The target was an acyl-CoA thioester hydrolase from Gammaproteobacteria: MQNPIHQYDFRVYYEDTDAGGIVYYANYLKFLERARTEWLRSFGIEQHGLLEQNIGFVVKRVEMDYIAAAKFDDVLHVNTQIIELKRASMLFKQQIINSNNISLVSAQIRVACVDLKKMKPIAIPAFILGEISSVI

The starting nanobody, numbered sequentially along its chain, was: EVQLVESGGGLVQPGGSLRLSCTASGMIGDPHFIGWYRQAPGNQRELAATIDNDGTPYYADSVKGRFTISRDKNTVYLQMNSLKPEDTAVYYCHLVGYDEDDYVLNYWGQGTQVTVSS

Co-folded model of the target and the binder:
Amino acid sequence: MQNPIHQYDFRVYYEDTDAGGIVYYANYLKFLERARTEWLRSFGIEQHGLLEQNIGFVVKRVEMDYIAAAKFDDVLHVNTQIIELKRASMLFKQQIINSNNISLVSAQIRVACVDLKKMKPIAIPAFILGEISSVI
Amino acid sequence: EVQLVESGGGLVQPGGSLRLSCTASGMIGDPHFIGWYRQAPGNQRELAATIDNDGTPYYADSVKGRFTISRDKNTVYLQMNSLKPEDTAVYYCHLVGYDEDDYVLNYWGQGTQVTVSS
């Protein structure tokens, strides 16, 4: 049984592309981050409240394959799935596909829970961990 | 190996009280928190209350002021006062801990039914 997959959908706008109408490679990281943000929001967890408590999630490692290009006006689907859950970190498997079901990006992204004042790893708060654990 | 055994559910009139308990047995690893989720028919399972190793409680807004969670070693209690029909649900004990490699260990009880009706 695989962990649930969360889907975040959006359209590529002109600002996301270079002169050739192709999404600039670094912008895929932004799309993946938005998807992880909406994944967390789906549990009722909003990051602005966490920031008030000096709790943040920071990316520690990105592994990304660029399989095919996304273009201006494409509708993209970002799939987000946790594949590893640890005391102070999560490993996400994320995939971007287009409306023709063609894989464009495949990524594994490790995110650490940190105390933003000290920039030190801390355990994922109990209420967050409880919500994530309740669906996997 | 790990088993969570809930008790204390039952039928109660609105305004009444119940006390749930959950006892953990077996190898638990490094416990982080234990708590209660509830699921009414047709709804998703939702958090009611948790208590961590330091004794810090957390409560959902829907139960604040009416429920009190407490812990004694491997047993957690949920005192439920001023019960309302909307509290009717199966209440599940939930334990989260870590193994030797800091992977999250996640355990659920079988559930105990709470019914609030006249």

Every structure and binding outcome here came from computation rather than measurement.

## Mutant 1

Asp102 to Phe with Tyr103 to Pro: predicted binding deteriorated sharply versus the starting design, which remained the current lead. In the binder's CDR3 loop, Asp102 had made a salt bridge and a backbone hydrogen bond with target Arg87, while Tyr103 had hydrogen-bonded to target Glu84 and rested against Lys86. The mutant could not be placed reliably. Proline lacks both the aromatic ring and a backbone NH, so it may have disrupted this stretch.

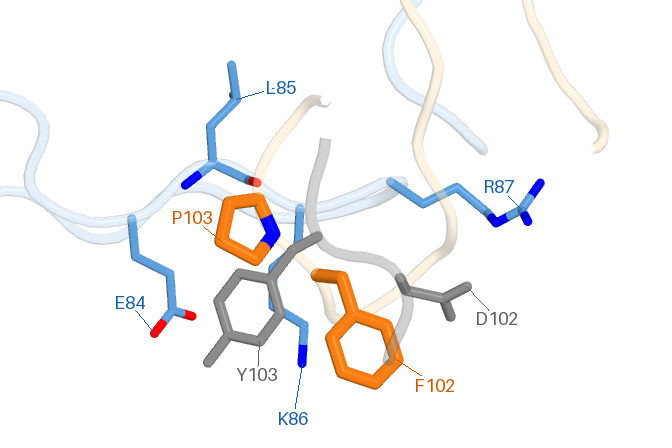
Asp102 to Phe and Tyr103 to Pro are overlaid on the earlier pose, with old side chains gray, new ones orange and target Glu84 through Arg87 blue. These views use one predicted model apiece and draw its polar contacts as dashes; only those that persist from model to model count as bonds in the text.

## Mutant 2

In this binder, Tyr98 to Gln with Asp102 to Asn greatly reduced predicted binding. Tyr98, also in CDR3, had lain against target Arg87 and Leu129. No dependable pose emerged, but removing a ring and a negative charge together plausibly left that arginine poorly supported.

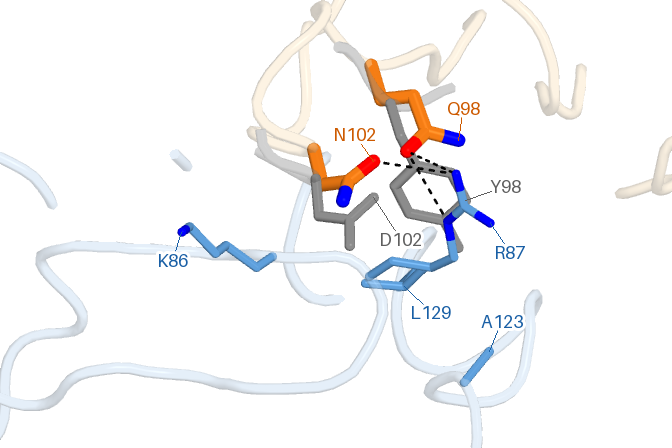
Tyr98 to Gln and Asp102 to Asn appear with target Lys86, Arg87 and Leu129.

## Mutant 3

Introduced together, Val104 to Ser and Asn106 to Asp were a major setback for predicted binding. In CDR3, Val104 had paired backbones with target Leu85 and touched Lys86 and Leu129, while Asn106 had hydrogen-bonded to the backbone of target Ser133. The new contacts were uncertain. Serine may be too polar for that spot, and aspartate's side chain cannot donate a hydrogen bond as asparagine's can.

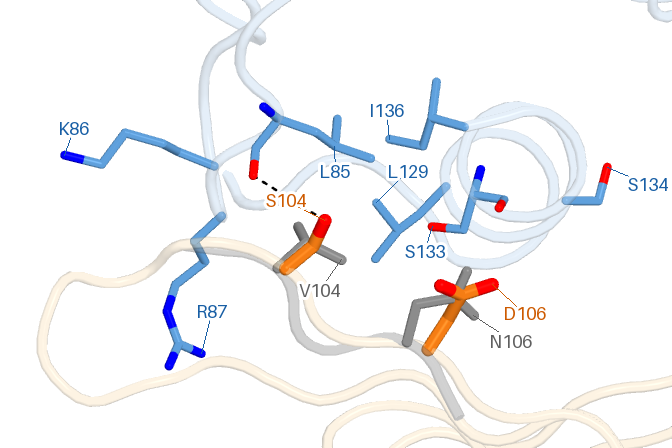
Val104 to Ser and Asn106 to Asp are shown with target Leu85, Leu129 and Ser133.

## Mutant 4

Phe33 to His with Asn106 to Ser: predicted binding held roughly steady, and the current lead stayed. In CDR1, Phe33 had covered Ala126, Leu129 and Gly130 on a target helix. Histidine touched only Ala126 but hydrogen-bonded to its backbone, perhaps offsetting some losses. Ser106 merely grazed target Ser133, and binder Asp30 lost its salt bridge to target Arg87.

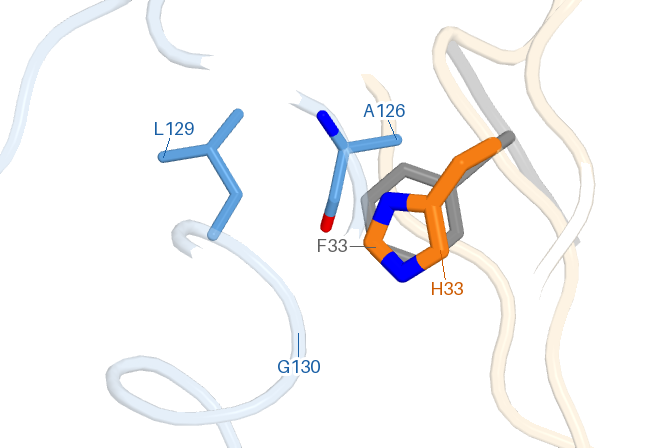
Phe33 to His is shown beside target Ala126, Leu129 and Gly130.

## Mutant 5

Changing Tyr98 to Ile and Asn106 to Glu weakened predicted binding severely. The original residues had reached target Arg87, Leu129 and Ser133, whereas the mutant had no trustworthy placement. Branched isoleucine may substitute poorly for a flat ring, and glutamate again removed a hydrogen-bond donor.

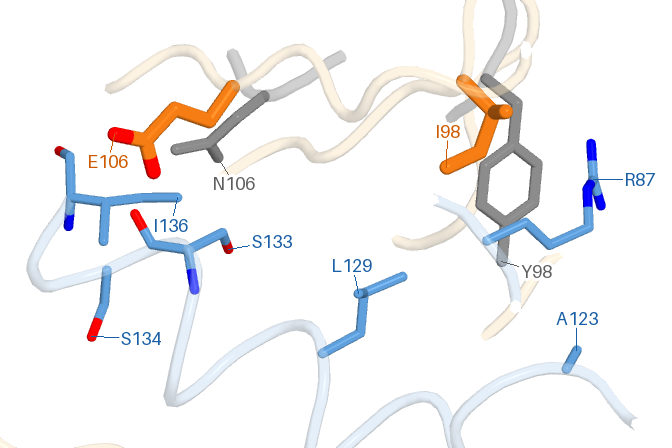
Tyr98 to Ile and Asn106 to Glu appear with target Arg87, Leu129 and Ser133.

## Mutant 6

Phe33 to Arg with Val104 to Ala was a large step backward for predicted binding. Both original side chains had touched target Leu129, so nonpolar contact there may have suffered. Without a reliable pose, the effects of the long, charged arginine and the smaller alanine could not be separated.

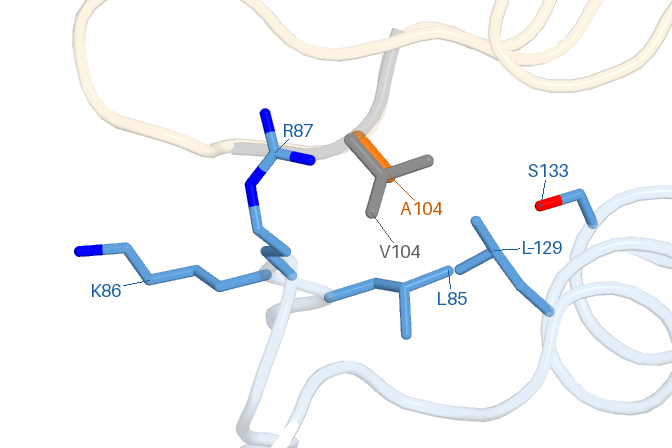
Val104 to Ala is shown with target Leu85, Lys86 and Leu129.

## Mutant 7

Phe33 to Glu with Tyr98 to Gly: computed binding fell far below the current lead's. Two rings that had contacted target Leu129 gave way to a charge and a residue with no side chain. The resulting arrangement was unclear, though lost hydrophobic surface was a likely cost.

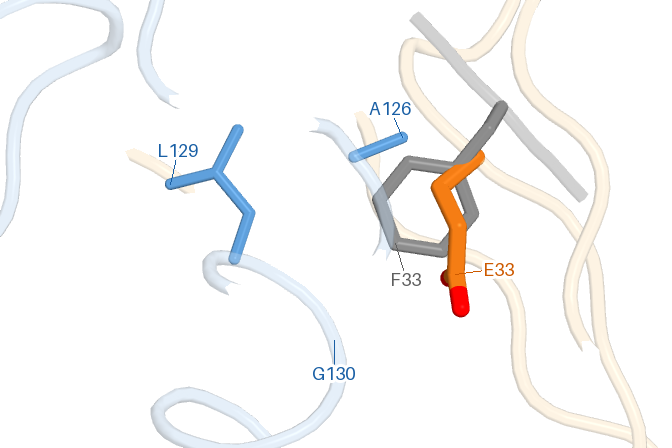
Phe33 to Glu appears beside target Ala126, Leu129 and Gly130.

## Mutant 8

In this binder, Phe33 to Asp with Asp102 to Leu reduced predicted binding. Asp33 reached only Ala126 on the target helix. Leu102 kept the backbone bond to target Arg87, but that arginine lost its salt bridges to binder positions 102 and 30. Binder Tyr37 gained contact with target Gly130, and binder Asn106 shifted its bond from the backbone to the side chain of target Ser133, apparently without making up the difference.

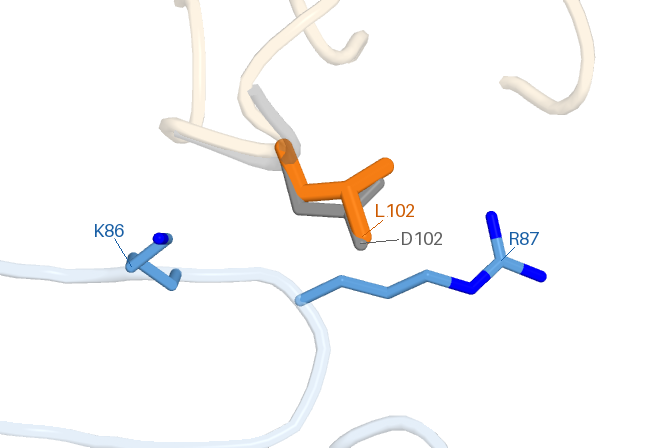
Asp102 to Leu is shown with target Lys86 and Arg87.

## Mutant 9

Introduced together, Val104 to Trp and Asn106 to His were a heavy blow to predicted binding. The model found no convincing pose to replace the old contacts with target Leu85, Lys86, Leu129 and Ser133. Both replacements were larger, so crowding was a possible cause.

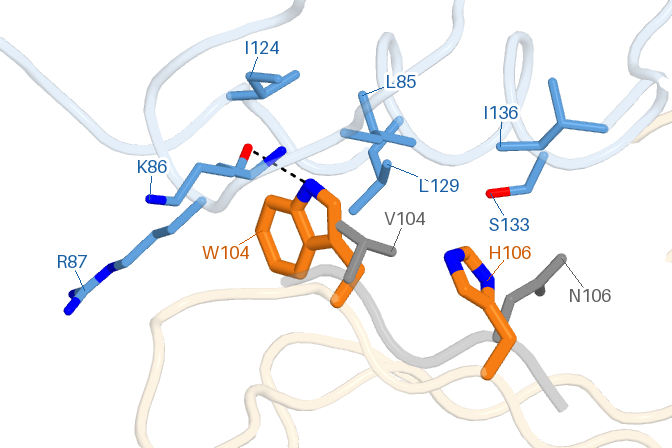
Val104 to Trp and Asn106 to His appear with target Leu85, Leu129 and Ser133.

## Mutant 10

Tyr98 to Ile with Asp102 to Gly: predicted binding deteriorated versus the current lead. The ring and the charge that had met target Arg87 were again removed together. The placement was uncertain, so contacts could not explain why this drop was milder than mutant 2's.

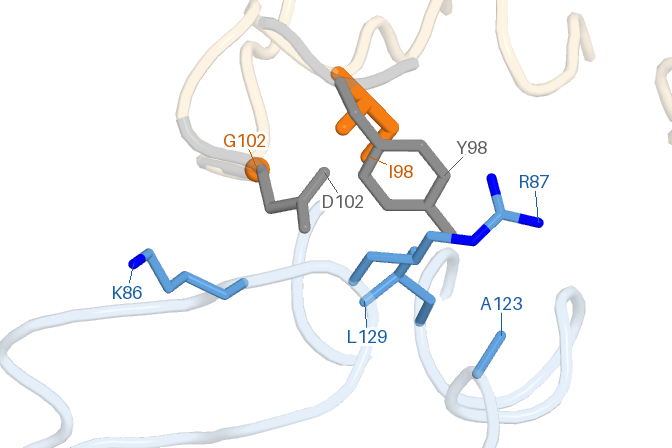
Tyr98 to Ile and Asp102 to Gly are shown with target Lys86, Arg87 and Leu129.

## Mutant 11

Changing Phe33 to Gln and Tyr103 to Glu lowered predicted binding. Gln33 hydrogen-bonded to the backbone of target Ala126 but gave up Leu129 and Gly130. Glu103 still touched target Lys86, yet replaced the hydrogen bond to Glu84 with a nearby like charge, probably causing repulsion. The contacts of binder Asp30, Tyr37 and Asn106 changed as in mutant 8.

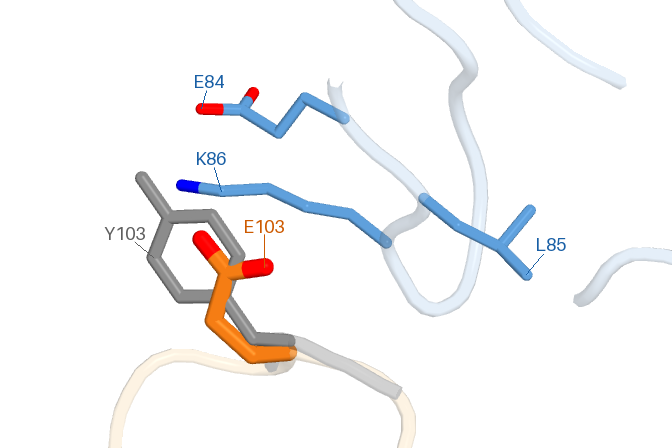
Tyr103 to Glu appears beside target Glu84, Leu85 and Lys86.

## Mutant 12

Tyr58 to Arg with Asp102 to Phe was about neutral for predicted binding and was not carried forward. In CDR2, Tyr58 had made no consistent contact, whereas arginine reached target Phe127. Phe102 still lay against target Arg87 and kept the backbone bond, although both salt bridges to that arginine disappeared. Either those bridges were dispensable or the new contact compensated. This also cast suspicion on the proline in mutant 1.

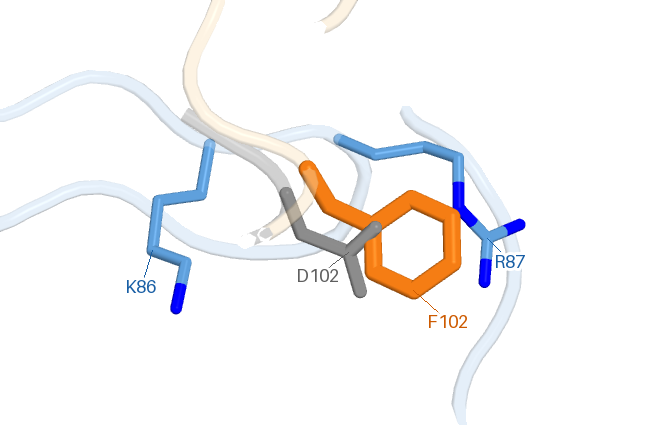
Asp102 to Phe is shown with target Lys86 and Arg87.

## Mutant 13

Tyr98 to His with Asp101 to Pro: modelled binding dropped steeply versus the current lead, leaving no credible pose. Binder Asp101 had hydrogen-bonded through its backbone to target Lys86, an arrangement proline could distort. Histidine may also have covered target Arg87 and Leu129 less well than tyrosine.

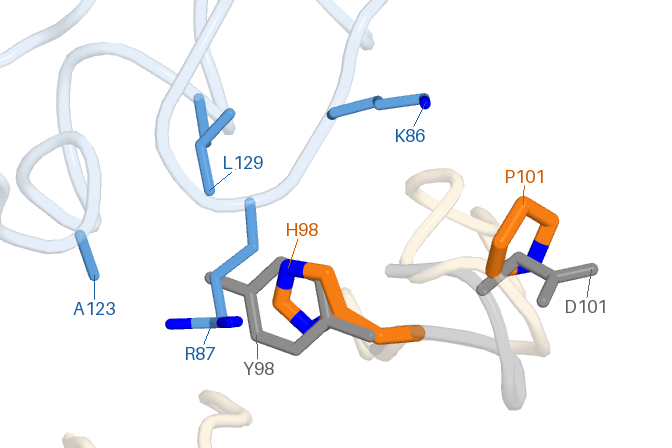
Tyr98 to His and Asp101 to Pro appear with target Lys86, Arg87 and Leu129.

## Mutant 14

In this binder, Tyr58 to His with Asn106 to Gly boosted predicted binding, and the mutant became the current lead. His58 settled against target Phe127, which tyrosine had not engaged, while Gly106 let go of target Ser133. Binder His94 now hydrogen-bonded to that serine, binder Asp52 bonded to the backbone of target Ala126, and framework Leu47 met target Glu131. Removing the side chain at 106 may have let the helix sit more snugly, though neither mutation was tested alone.

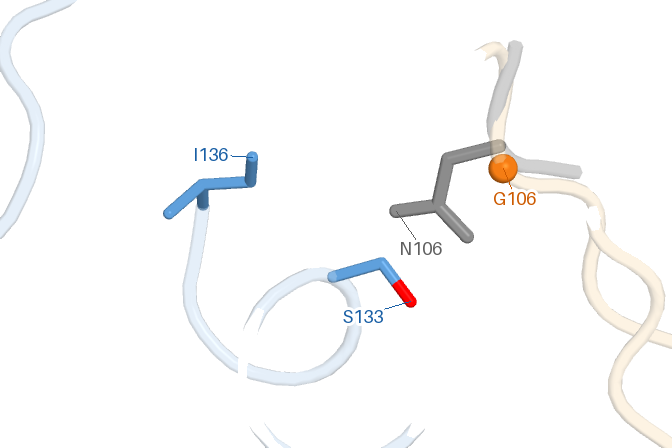
Asn106 to Gly is shown with target Ser133 and Ile136.

## Mutant 15

Added to that lead, Gly29 to Ser and Val104 to Ala were an improvement for predicted binding, and both were kept. Position 29, in CDR1, made no lasting target contact before or after. Ala104 still touched target Leu85 and paired with its backbone but lost Lys86, while framework Tyr37 gained a hydrogen bond and close contact with target Glu131. Alanine's different fate in mutant 6 may have reflected the accompanying Arg33 or the earlier background.

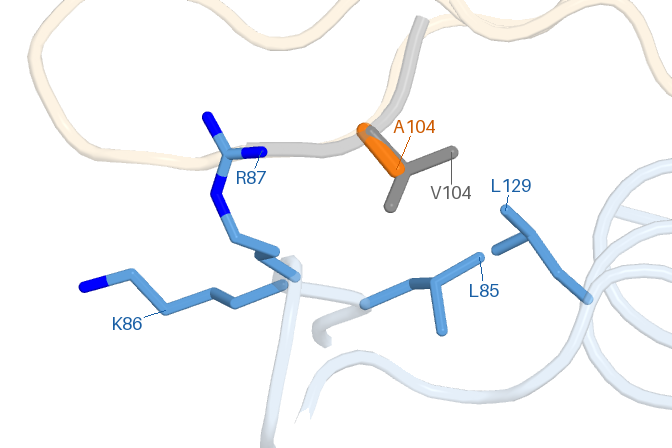
Val104 to Ala appears with target Leu85, Lys86, Arg87 and Leu129.

## What the target favored

The best design was mutant 15, carrying Gly29 to Ser, Tyr58 to His, Val104 to Ala and Asn106 to Gly: EVQLVESGGGLVQPGGSLRLSCTASGMISDPHFIGWYRQAPGNQRELAATIDNDGTPHYADSVKGRFTISRDKNTVYLQMNSLKPEDTAVYYCHLVGYDEDDYALGYWGQGTQVTVSS

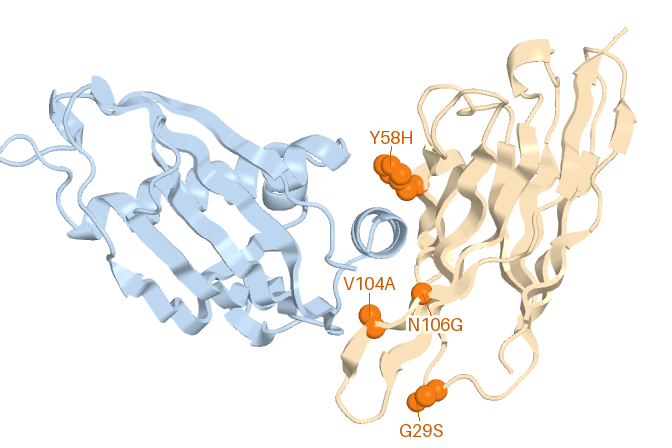
The final complex shows the target in pale blue, the binder in pale orange and the mutated side chains as orange spheres.

Its predicted binding was far better than the start's, with moderate confidence in the modelled interface.

Along target Glu84 through Arg87, the predictions favored backbone hydrogen bonds from binder positions 101, 102 and 104, with tyrosine at 103 and a small nonpolar residue at 104. They also favored Tyr98 against target Arg87, since every pair that replaced it fared worse. Asp102 supplied a salt bridge, although phenylalanine was tolerated in one pairing.

On the target helix, they favored binder His58 against Phe127 together with glycine at 106, supported by hydrogen bonds from binder Tyr37, Asp52 and His94. Target Ala126, Leu129 and Gly130 kept a nonpolar partner, though in the final model this was binder Ile34 rather than Phe33.

The predictions disfavored proline at binder positions 101 or 103, an acid facing target Glu84, charged residues or glutamine at 33, serine or tryptophan at 104, and acids or histidine at 106. Because every mutation came in a pair, each of these single-position preferences remained an inference.